# Mutating a nanobody against ribosomal RNA small subunit methyltransferase G

The target is ribosomal RNA small subunit methyltransferase G from Chloroflexota.

Target sequence: MIQPQRLANHTQALFDVTLDDSQLDHMAFYAREMLDWHTNRANLTGITEPEAVEIRHFLDSLSVLLLDIPSGARVADVGAGAGFPGLVLKIARPDLHVTLIESVGKKTAFLKHVVAALELADVDVLQTRAETLGQDYDYRESFDLVVARAVAKLPVLVEYMLPLSRVDGICCAMKGSSALAEVNDANPAIETLGGHFARMHSVSLPNVDEPHMLVIIEKVRMTPSAFPRRAGIPTKRPIHEEA

Starting nanobody, numbered sequentially along the chain: QVQLVESGGGLVQAGGSLRLSCAVSGRIPSSLAVGWFRQAPGKEREFVAGISWSGGSSYVADSAKGRFTISRDNAKNSVYLQMDSLKPEDTALYYCAAVDSYLTPRRAFKGGDLYWGQGTQVTVSS

Modelled complex:
């Protein structure tokens, strides 16, 4: 199972974040429940070795806390999966209002189970496509921070994320070694959707040789009403360079 | 370009208080962090406190924790350093600084190109 003290030590050393005992207990319960559910109920994750879960799921998710996230911020996690990073962020920052967006019912069932078991307030688990939510008046352009990990290549991913971000809000895409190339490919989509690529921040994770990158995109204008396009279109026809 | 204008420095007795002001003008990005550094004679410039422009997050260095408070007034585009329980070792030239960063104030001032004010002198007599 994950080792809470090791997670706490890495989180403090790498991200200047102190996790209290209750938060660490919640992380340990979440990790145990994820692995038990993965084995006994539904396939949730490709990573099941406990130290890899600790580093590549939990610590990786906590790297988002390097960003300046306002108190009480509304956070959307696009393609939340088993809850990384969104649910980990909620445990570390209970003040956040987190919306976990995941289209797969088996995954949302797991997310709802953990939220209920830990009695987490101000968490919405929505079984829906990001394209649909991005046209929903109650959610469109309403989030202070939009995060995503392992969902799509950046040209597609920004069409999921930017319509949810409020003007002056931030989108953070968690990427690996391909981050720079993906940003270059995505720049026309970013501009079309009302965003601006601000910077890329490199994060070093213990025992991980690959780069981990936080790609920061600022929402600088409203997204045109045509976007996001209907479910499936962004994947089939990513927004590309306009000459 | 961000412009920074400090005010509020002066001479004060040990145990006293001062409030420094930094007026921020020009093109202000949402990602701006604003803070205070100080430089005592013969020492390197050191971070004192910082606050994010849009998020309200703040950080105060250990040497000033519990005595100094940083705050922001959105309506006046100003950042304040309230300095209480001043000691002679707080004597320094205090600079307002700004940086365009999405990182927490604790991290934002460690890298990147900082914009600097002219500085305001704080002198604490024993």
């Amino acid at each position: 199972m994950i080792q809470p003290q090791r997670l706490a030590n890495h989180t403090q050393a790498l991200f200047d974040v102190t996790l209290d005992d209750s938060q660490l207990d919640h992380m340990a319960f979440y990790a145990r429940e994820m692995l038990d559910w993965h084995t006994n109920r539904a396939n949730l994750t490709g990573i099941t070795e406990p130290e890899a879960v600790e580093i590549r799921h939990f610590l990786d998710s906590l790297s988002v806390l390097l960003l300046d996230i306002p108190s009480g911020a509304r956070v959307a996690d696009v393609g939340a999966g088993a809850g990384f990073p969104g649910l980990v962020l909620k445990i570390a920052r209970p003040d956040l209002h987190v919306t976990l967006i995941e289209s797969v019912g088996k995954k949302t069932a797991f997310l709802k189970h953990v939220v209920a078991a830990l009695e987490l307030a101000d968490v919405d688990v929505l079984q829906t496509r990001a394209e649909t939510l991005g046209q929903d008046y109650d959610y469109r352009e309403s989030f202070d921070l939009v995060v995503a990990r392992a969902v799509a290549k950046l040209p597609v991913l920004v069409e999921y994320m930017l319509p949810l971000s409020r003007v002056d809000g931030i989108c953070c895409a968690m990427k690996g070694s391909s981050a720079l190339a993906e940003v270059n490919d995505a720049n026309p989509a970013i501009e079309t959707l009302g965003g601006h690529f601000a910077r890329m921040h490199s994060v070093s994770l213990p025992n991980v040789d690959e780069p981990h990158m936080l790609v920061i995109i600022e929402k600088v204008r409203m997204t045109p009403s045509a976007f996001p396009r209907r479910a499936g279109i962004p994947t089939k026809r990513p927004i590309h360079e306009e000459a | 370009q961000v412009q920074l204008v400090e005010s509020g420095g002066g001479l004060v007795q040990a145990g006293g208080s001062l409030r420094l002001s930094c007026a921020v003008s020009g093109r202000i990005p949402s990602s701006l962090a604003v803070g205070w550094f100080r430089q005592a004679p013969g020492k390197e410039r050191e971070f004192v406190a910082g606050i994010s422009w849009s998020g309200g997050s703040s950080y105060v260095a250990d040497s000033a924790k519990g005595r100094f408070t940083i705050s922001r007034d959105n309506a006046k585009n100003s950042v304040y350093l309230q300095m209480d329980s001043l000691k002679p070792e707080d004597t320094a030239l205090y600079y307002c600084a700004a940086v365009d960063s999405y990182l927490t104030p604790r991290r934002a001032f460690k890298g990147g190109d900082l914009y600097w004010g002219q500085g305001t002198q704080v002198t604490v007599s024993s």

However plausible they look, all the structures and binding effects here are predictions, not measurements.

## 1. S57R+Y102W

The binder's S57, in CDR2, hydrogen-bonds to target D68. Its Y102, in CDR3, pairs backbones with D68, lies against target I170, A198, R199 and I216, and hydrogen-bonds to E218. Could you tell me whether S57R+Y102W improves affinity?

No, predicted affinity drops sharply. The mutant has no reliable placement on the target. Tryptophan is bulkier than tyrosine and lacks its hydroxyl, and arginine is far longer than serine, so either could be responsible. We keep the starting design.

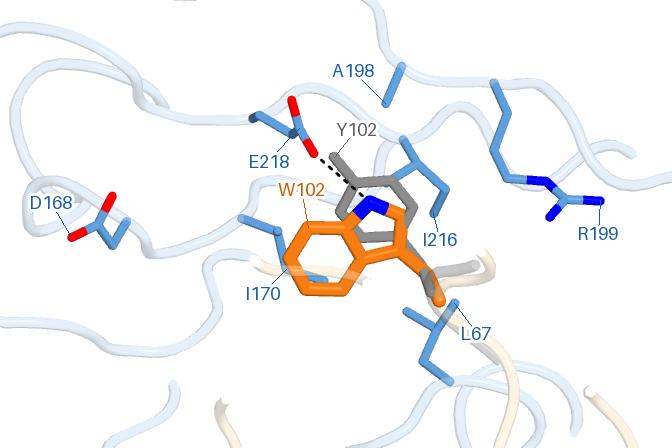
Y102W, with the old side chain in gray, the new one in orange, and target residues including I170, A198, R199, I216 and E218 in blue. Each close-up shows one of several predicted models, with close polar atoms joined by dashes; only those that persist from model to model count as bonds in the text.

## 2. S52K+L103R

The binder's S52, in CDR2, also hydrogen-bonds to target D68, while L103, in CDR3, rests against target L66 and H201. Briefly, what does S52K+L103R do to binding?

It impairs it badly in the prediction, and no convincing complex forms. Both mutations put a long, positive side chain where a smaller, neutral one makes contact, and this pair cannot tell us which matters more.

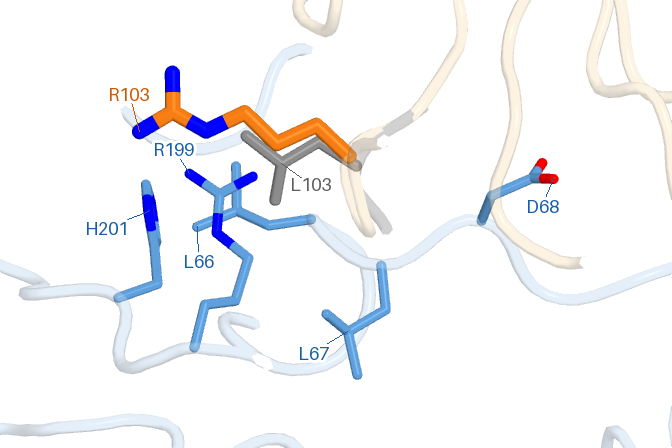
L103R laid onto the earlier design's pose, near target L66, L67, D68, R199 and H201.

## 3. R106Q

In the binder's CDR3, R106 leans on target D16 and forms a salt bridge with it. What would you expect R106Q to do to binding strength, if anything?

Probably strengthen it, according to the prediction. Q106 still lies against D16, with a hydrogen bond replacing the salt bridge. Binder R107 already pairs with that aspartate, so a second arginine may add more charge repulsion than attraction. This mutant becomes the current lead.

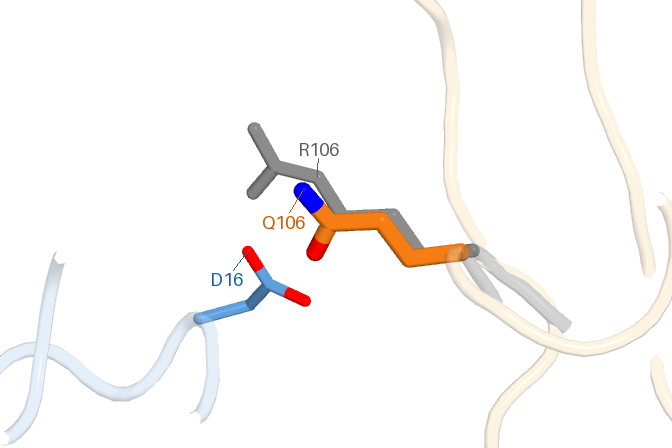
R106Q beside target D16.

## 4. L103R

In the current lead, the binder's L103 sits against target L66. Does L103R on its own improve affinity?

No, computed affinity falls steeply, and again the binder finds no dependable pose. This mutation alone can therefore upset the modelled interface. The likely reason is that target L66 offers a greasy surface, which suits leucine and gives a charged group little in return for shedding water.

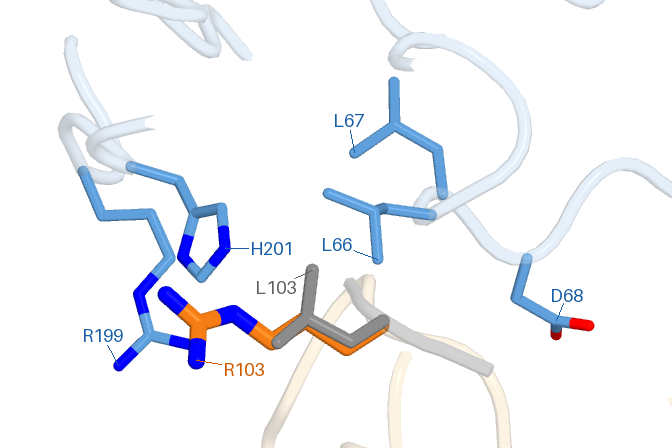
L103R superimposed on the earlier design's pose, with target L66, L67, D68, R199 and H201.

## 5. S52T+L103F

These mutations enlarge the binder's S52, which hydrogen-bonds to target D68, and L103, which touches target L66. In short, how does S52T+L103F affect binding?

It has essentially no predicted effect. T52 keeps the hydrogen bond and presses against D68, while F103 spreads across target L66, L67, R199 and H201. Around target D16, binder K110 gains a salt bridge and R107 packs closer, but Q106 loses its hydrogen bond. The gains and losses may cancel, and the current lead stays.

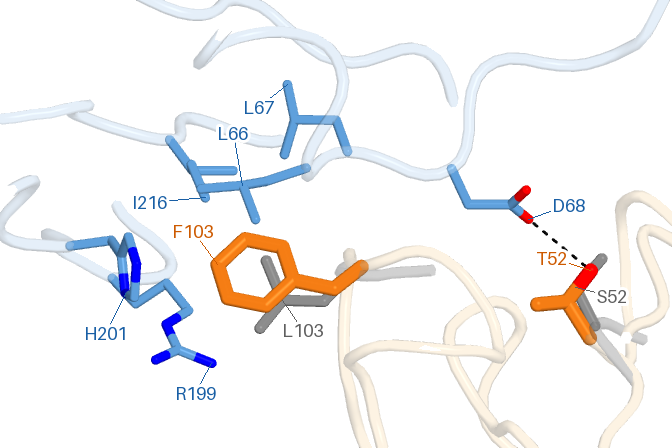
L103F and S52T among target L66, L67, D68, R199, H201 and I216.

## 6. S52R+T104S

The binder's S52 hydrogen-bonds to target D68, and T104, in CDR3, makes a backbone-to-backbone hydrogen bond with target L66. What should S52R+T104S do to the strength of binding?

Probably weaken it greatly, as the model cannot settle on a complex. Arginine beside an aspartate sounds attractive, but position 52 may lack the room, which would fit the results with lysine and threonine. Losing the methyl group of T104 could also contribute.

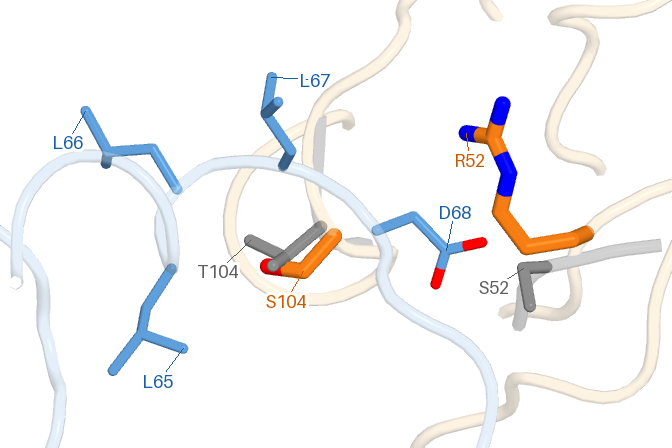
T104S and S52R near target L65, L66, L67 and D68.

## 7. R107Q

The binder's R107, in CDR3, forms a salt bridge with target D16, hydrogen-bonds to the backbone of L14 and lies against L66. Can you tell whether R107Q improves affinity?

Yes, predicted affinity improves. Q107 keeps the L14 and L66 contacts, hydrogen-bonds to D16 and also touches target F15. Binder K110 now forms a salt bridge with D16, while Q106 loses its hydrogen bond there. Glutamine seems to fit this partly greasy spot while leaving the charge pairing to lysine. The current lead now carries R106Q+R107Q.

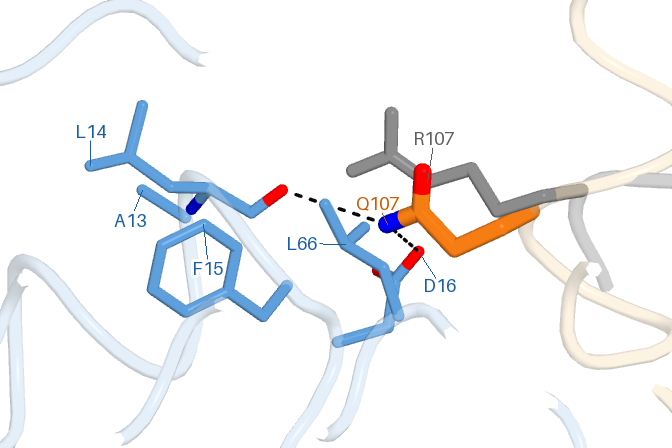
R107Q with target A13, L14, F15, D16 and L66.

## 8. T104W

The binder's T104 holds target L66 through a hydrogen bond between their backbones. What does T104W mean for binding?

It impairs it severely in the model. W104 retains the backbone bond and lies against target D16, L66 and D68, and binder S30 gains a hydrogen bond to target E218. These added contacts don't explain the drop, though a large ring between two aspartates may be costly if it shields them from water.

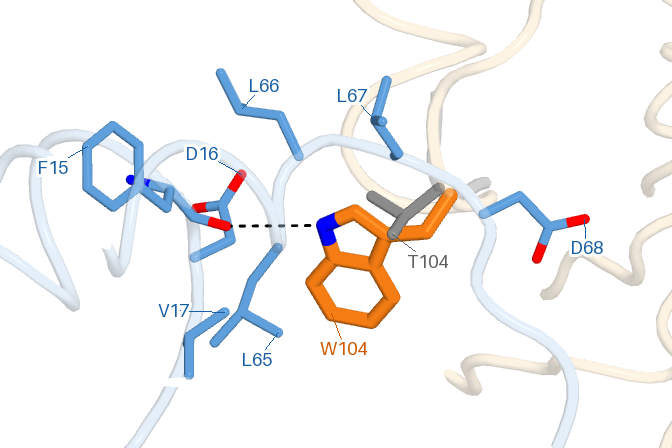
T104W beside target residues including D16, L66 and D68.

## 9. K110N

Further along the binder's CDR3, K110 forms a salt bridge with target D16. What do you expect from K110N, if anything?

Probably much weaker binding, going by the prediction. N110 makes no lasting contact with the target, and binder Q107 loses its hydrogen bond to the backbone of target L14. With both arginines gone, K110 is the only positive partner for D16, and asparagine is presumably too short, as well as uncharged, to stand in.

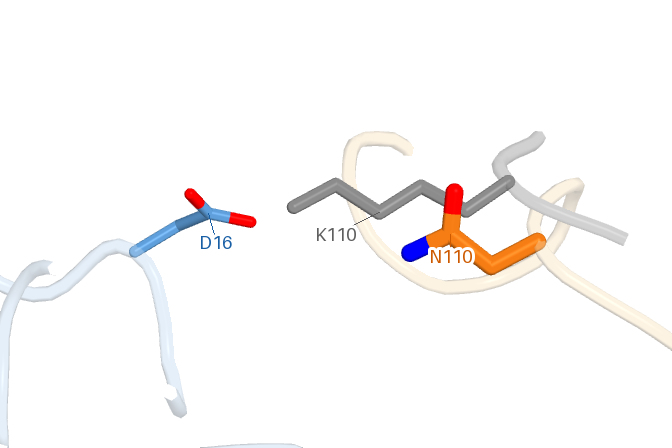
K110N and target D16.

## 10. L103F

The binder's L103 now rests on target L66 and H201. Would L103F, without S52T, improve affinity?

No, modelled affinity drops. F103 reaches target L66, L67, R199, H201 and I216, but binder Q107 loses its bond to the backbone of target L14. The ring may nudge the rest of CDR3 out of place. Phenylalanine was tolerated alongside S52T in an earlier lead, but neither setting shows an advantage over leucine.

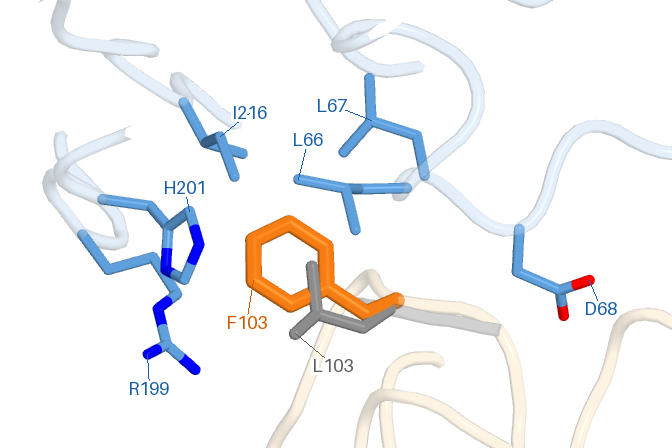
L103F among target L66, L67, D68, R199, H201 and I216.

## 11. S31G+S57N

The binder's S31, in CDR1, has no consistent contact with the target, while S57 hydrogen-bonds to target D68. Briefly, what happens to binding with S31G+S57N?

It improves in the prediction. N57 keeps the D68 bond and adds one to the backbone of target I69, while G31 makes no steady contact either. Further hydrogen bonds link binder S30 to target E218, the backbone at binder S101 to target H201, and binder Q106 to target D16.

Asparagine's extra reach may help, and glycine may let CDR1 relax, but the credit belongs to the pair. Both join the current lead.

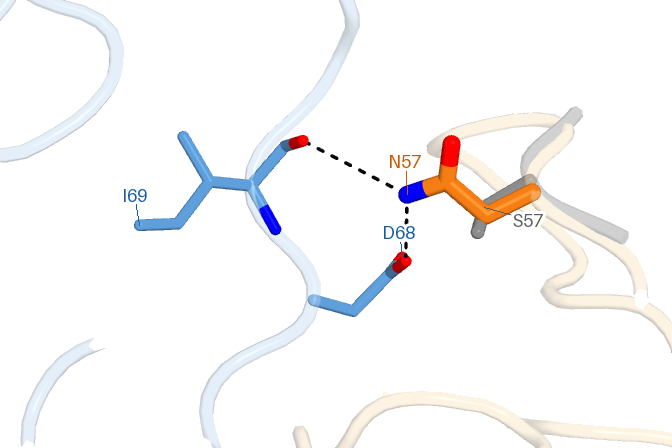
S57N beside target D68 and I69.

## 12. S101G

In the binder's CDR3, S101 is linked to target H201 by a backbone hydrogen bond. How would you expect S101G to change binding strength, if at all?

It probably weakens it, the model suggests. G101 only grazes target R199 and I216, and both the H201 bond and the bond from binder Q106 to target D16 disappear. Glycine's flexibility may loosen the loop enough to cost even a backbone contact.

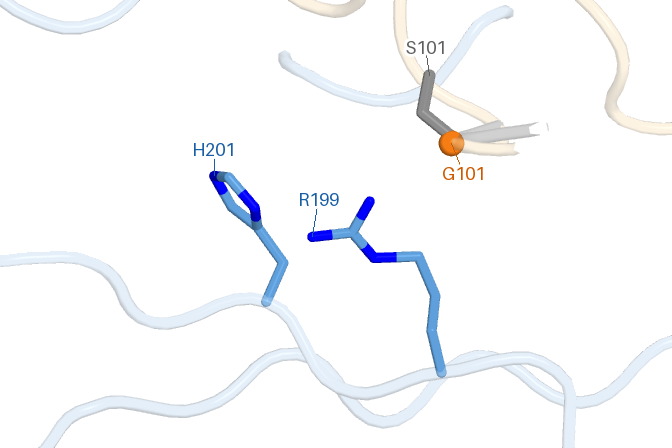
S101G near target R199 and H201.

## 13. D100S

Next door in CDR3, the binder's D100 meets target R199 with a backbone hydrogen bond and a salt bridge. Could you say whether D100S improves affinity?

No, predicted affinity holds about steady. S100 keeps the backbone bond and gives up the salt bridge, which suggests that this charge pair adds little, perhaps because water competes for it. The current lead retains D100.

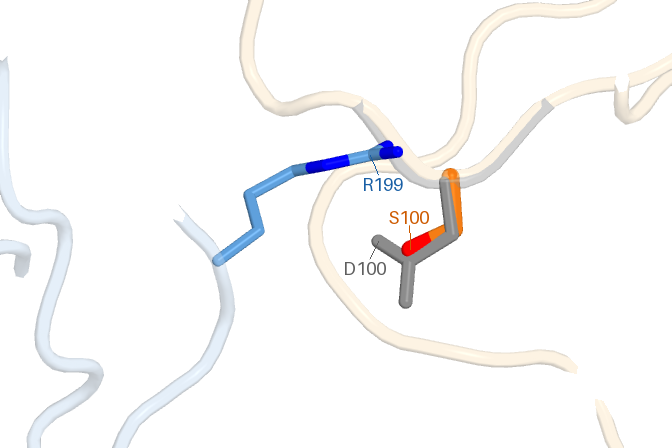
D100S beside target R199.

## 14. T104F

The binder's T104 still pairs its backbone with that of target L66. In short, what does T104F do to binding?

It impairs predicted binding. F104 keeps the backbone bond, and binder Q107 gains one to the backbone of target F15. However, Q107 lets go of the backbone of target L14, binder Q106 loses its hydrogen bond to target D16, and binder D100 loses its salt bridge with target R199. As with tryptophan, an aromatic ring seems a poor fit, here apparently shifting the surrounding loop.

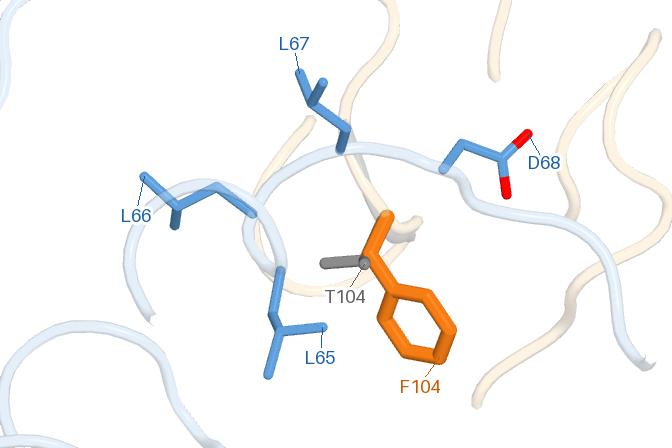
T104F near target L65, L66, L67 and D68.

## 15. N57K+Q106N

The binder's N57 hydrogen-bonds to target D68 and the backbone of I69, while Q106 touches and hydrogen-bonds to target D16. What would you expect N57K+Q106N to do to binding?

Probably weaken it a great deal, by the prediction. N106 preserves the D16 contacts, but K57 loses its hydrogen bonds and sits near the like charge of target R93. Binder S101 also loses its bond to target H201, and Q107 its bonds to target L14 and D16. Repulsion from R93 is a plausible cause and would fit the S57R mutant too, although neither was tested alone.

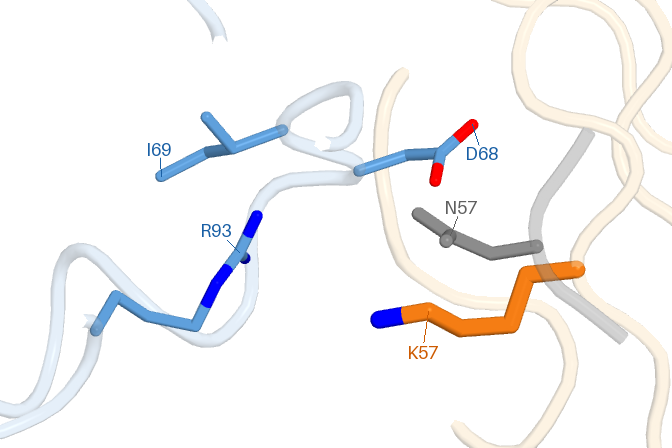
N57K with target D68, I69 and R93.

## What this target wants

The best design is the lead from mutant 11, carrying S31G+S57N+R106Q+R107Q. It is predicted to bind far better than the start, with a confidently modelled interface.

Final sequence: QVQLVESGGGLVQAGGSLRLSCAVSGRIPSGLAVGWFRQAPGKEREFVAGISWSGGNSYVADSAKGRFTISRDNAKNSVYLQMDSLKPEDTALYYCAAVDSYLTPQQAFKGGDLYWGQGTQVTVSS

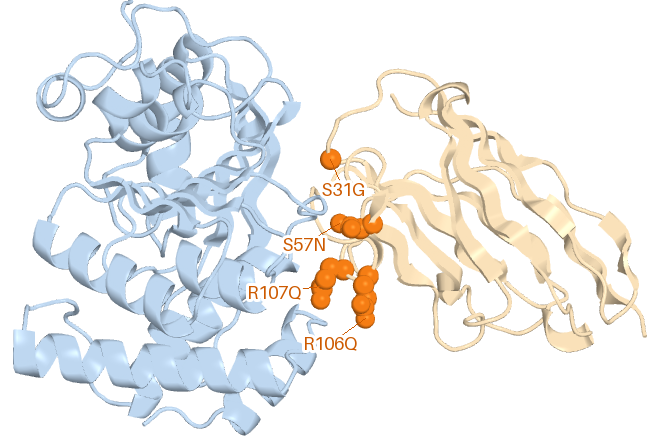
The final complex, with the target in pale blue, the binder in pale orange and the side chains that differ from the start as orange spheres.

The predictions favor a CDR3 whose backbone bonds to target R199, H201, D68 and L66 through binder positions 100, 101, 102 and 104. Binder Y102 covers target I170, A198, R199 and I216 and reaches E218, as does binder S30. They favor leucine at 103 against target L66 and H201, serine over glycine at 101, and threonine over aromatics at 104. The charge at 100 appears optional.

Around the target's aspartates, they mostly favor neutral hydrogen-bonding side chains: serine at 52 and asparagine at 57 (tested with G31) for D68, and glutamines at 106 and 107 for D16, backed by the charge of binder K110.

They argue against removing that lysine, putting arginine at 103, or adding bulk just to gain contacts. Long, positive residues at 52 and 57 also look risky, though they were only tried alongside other mutations.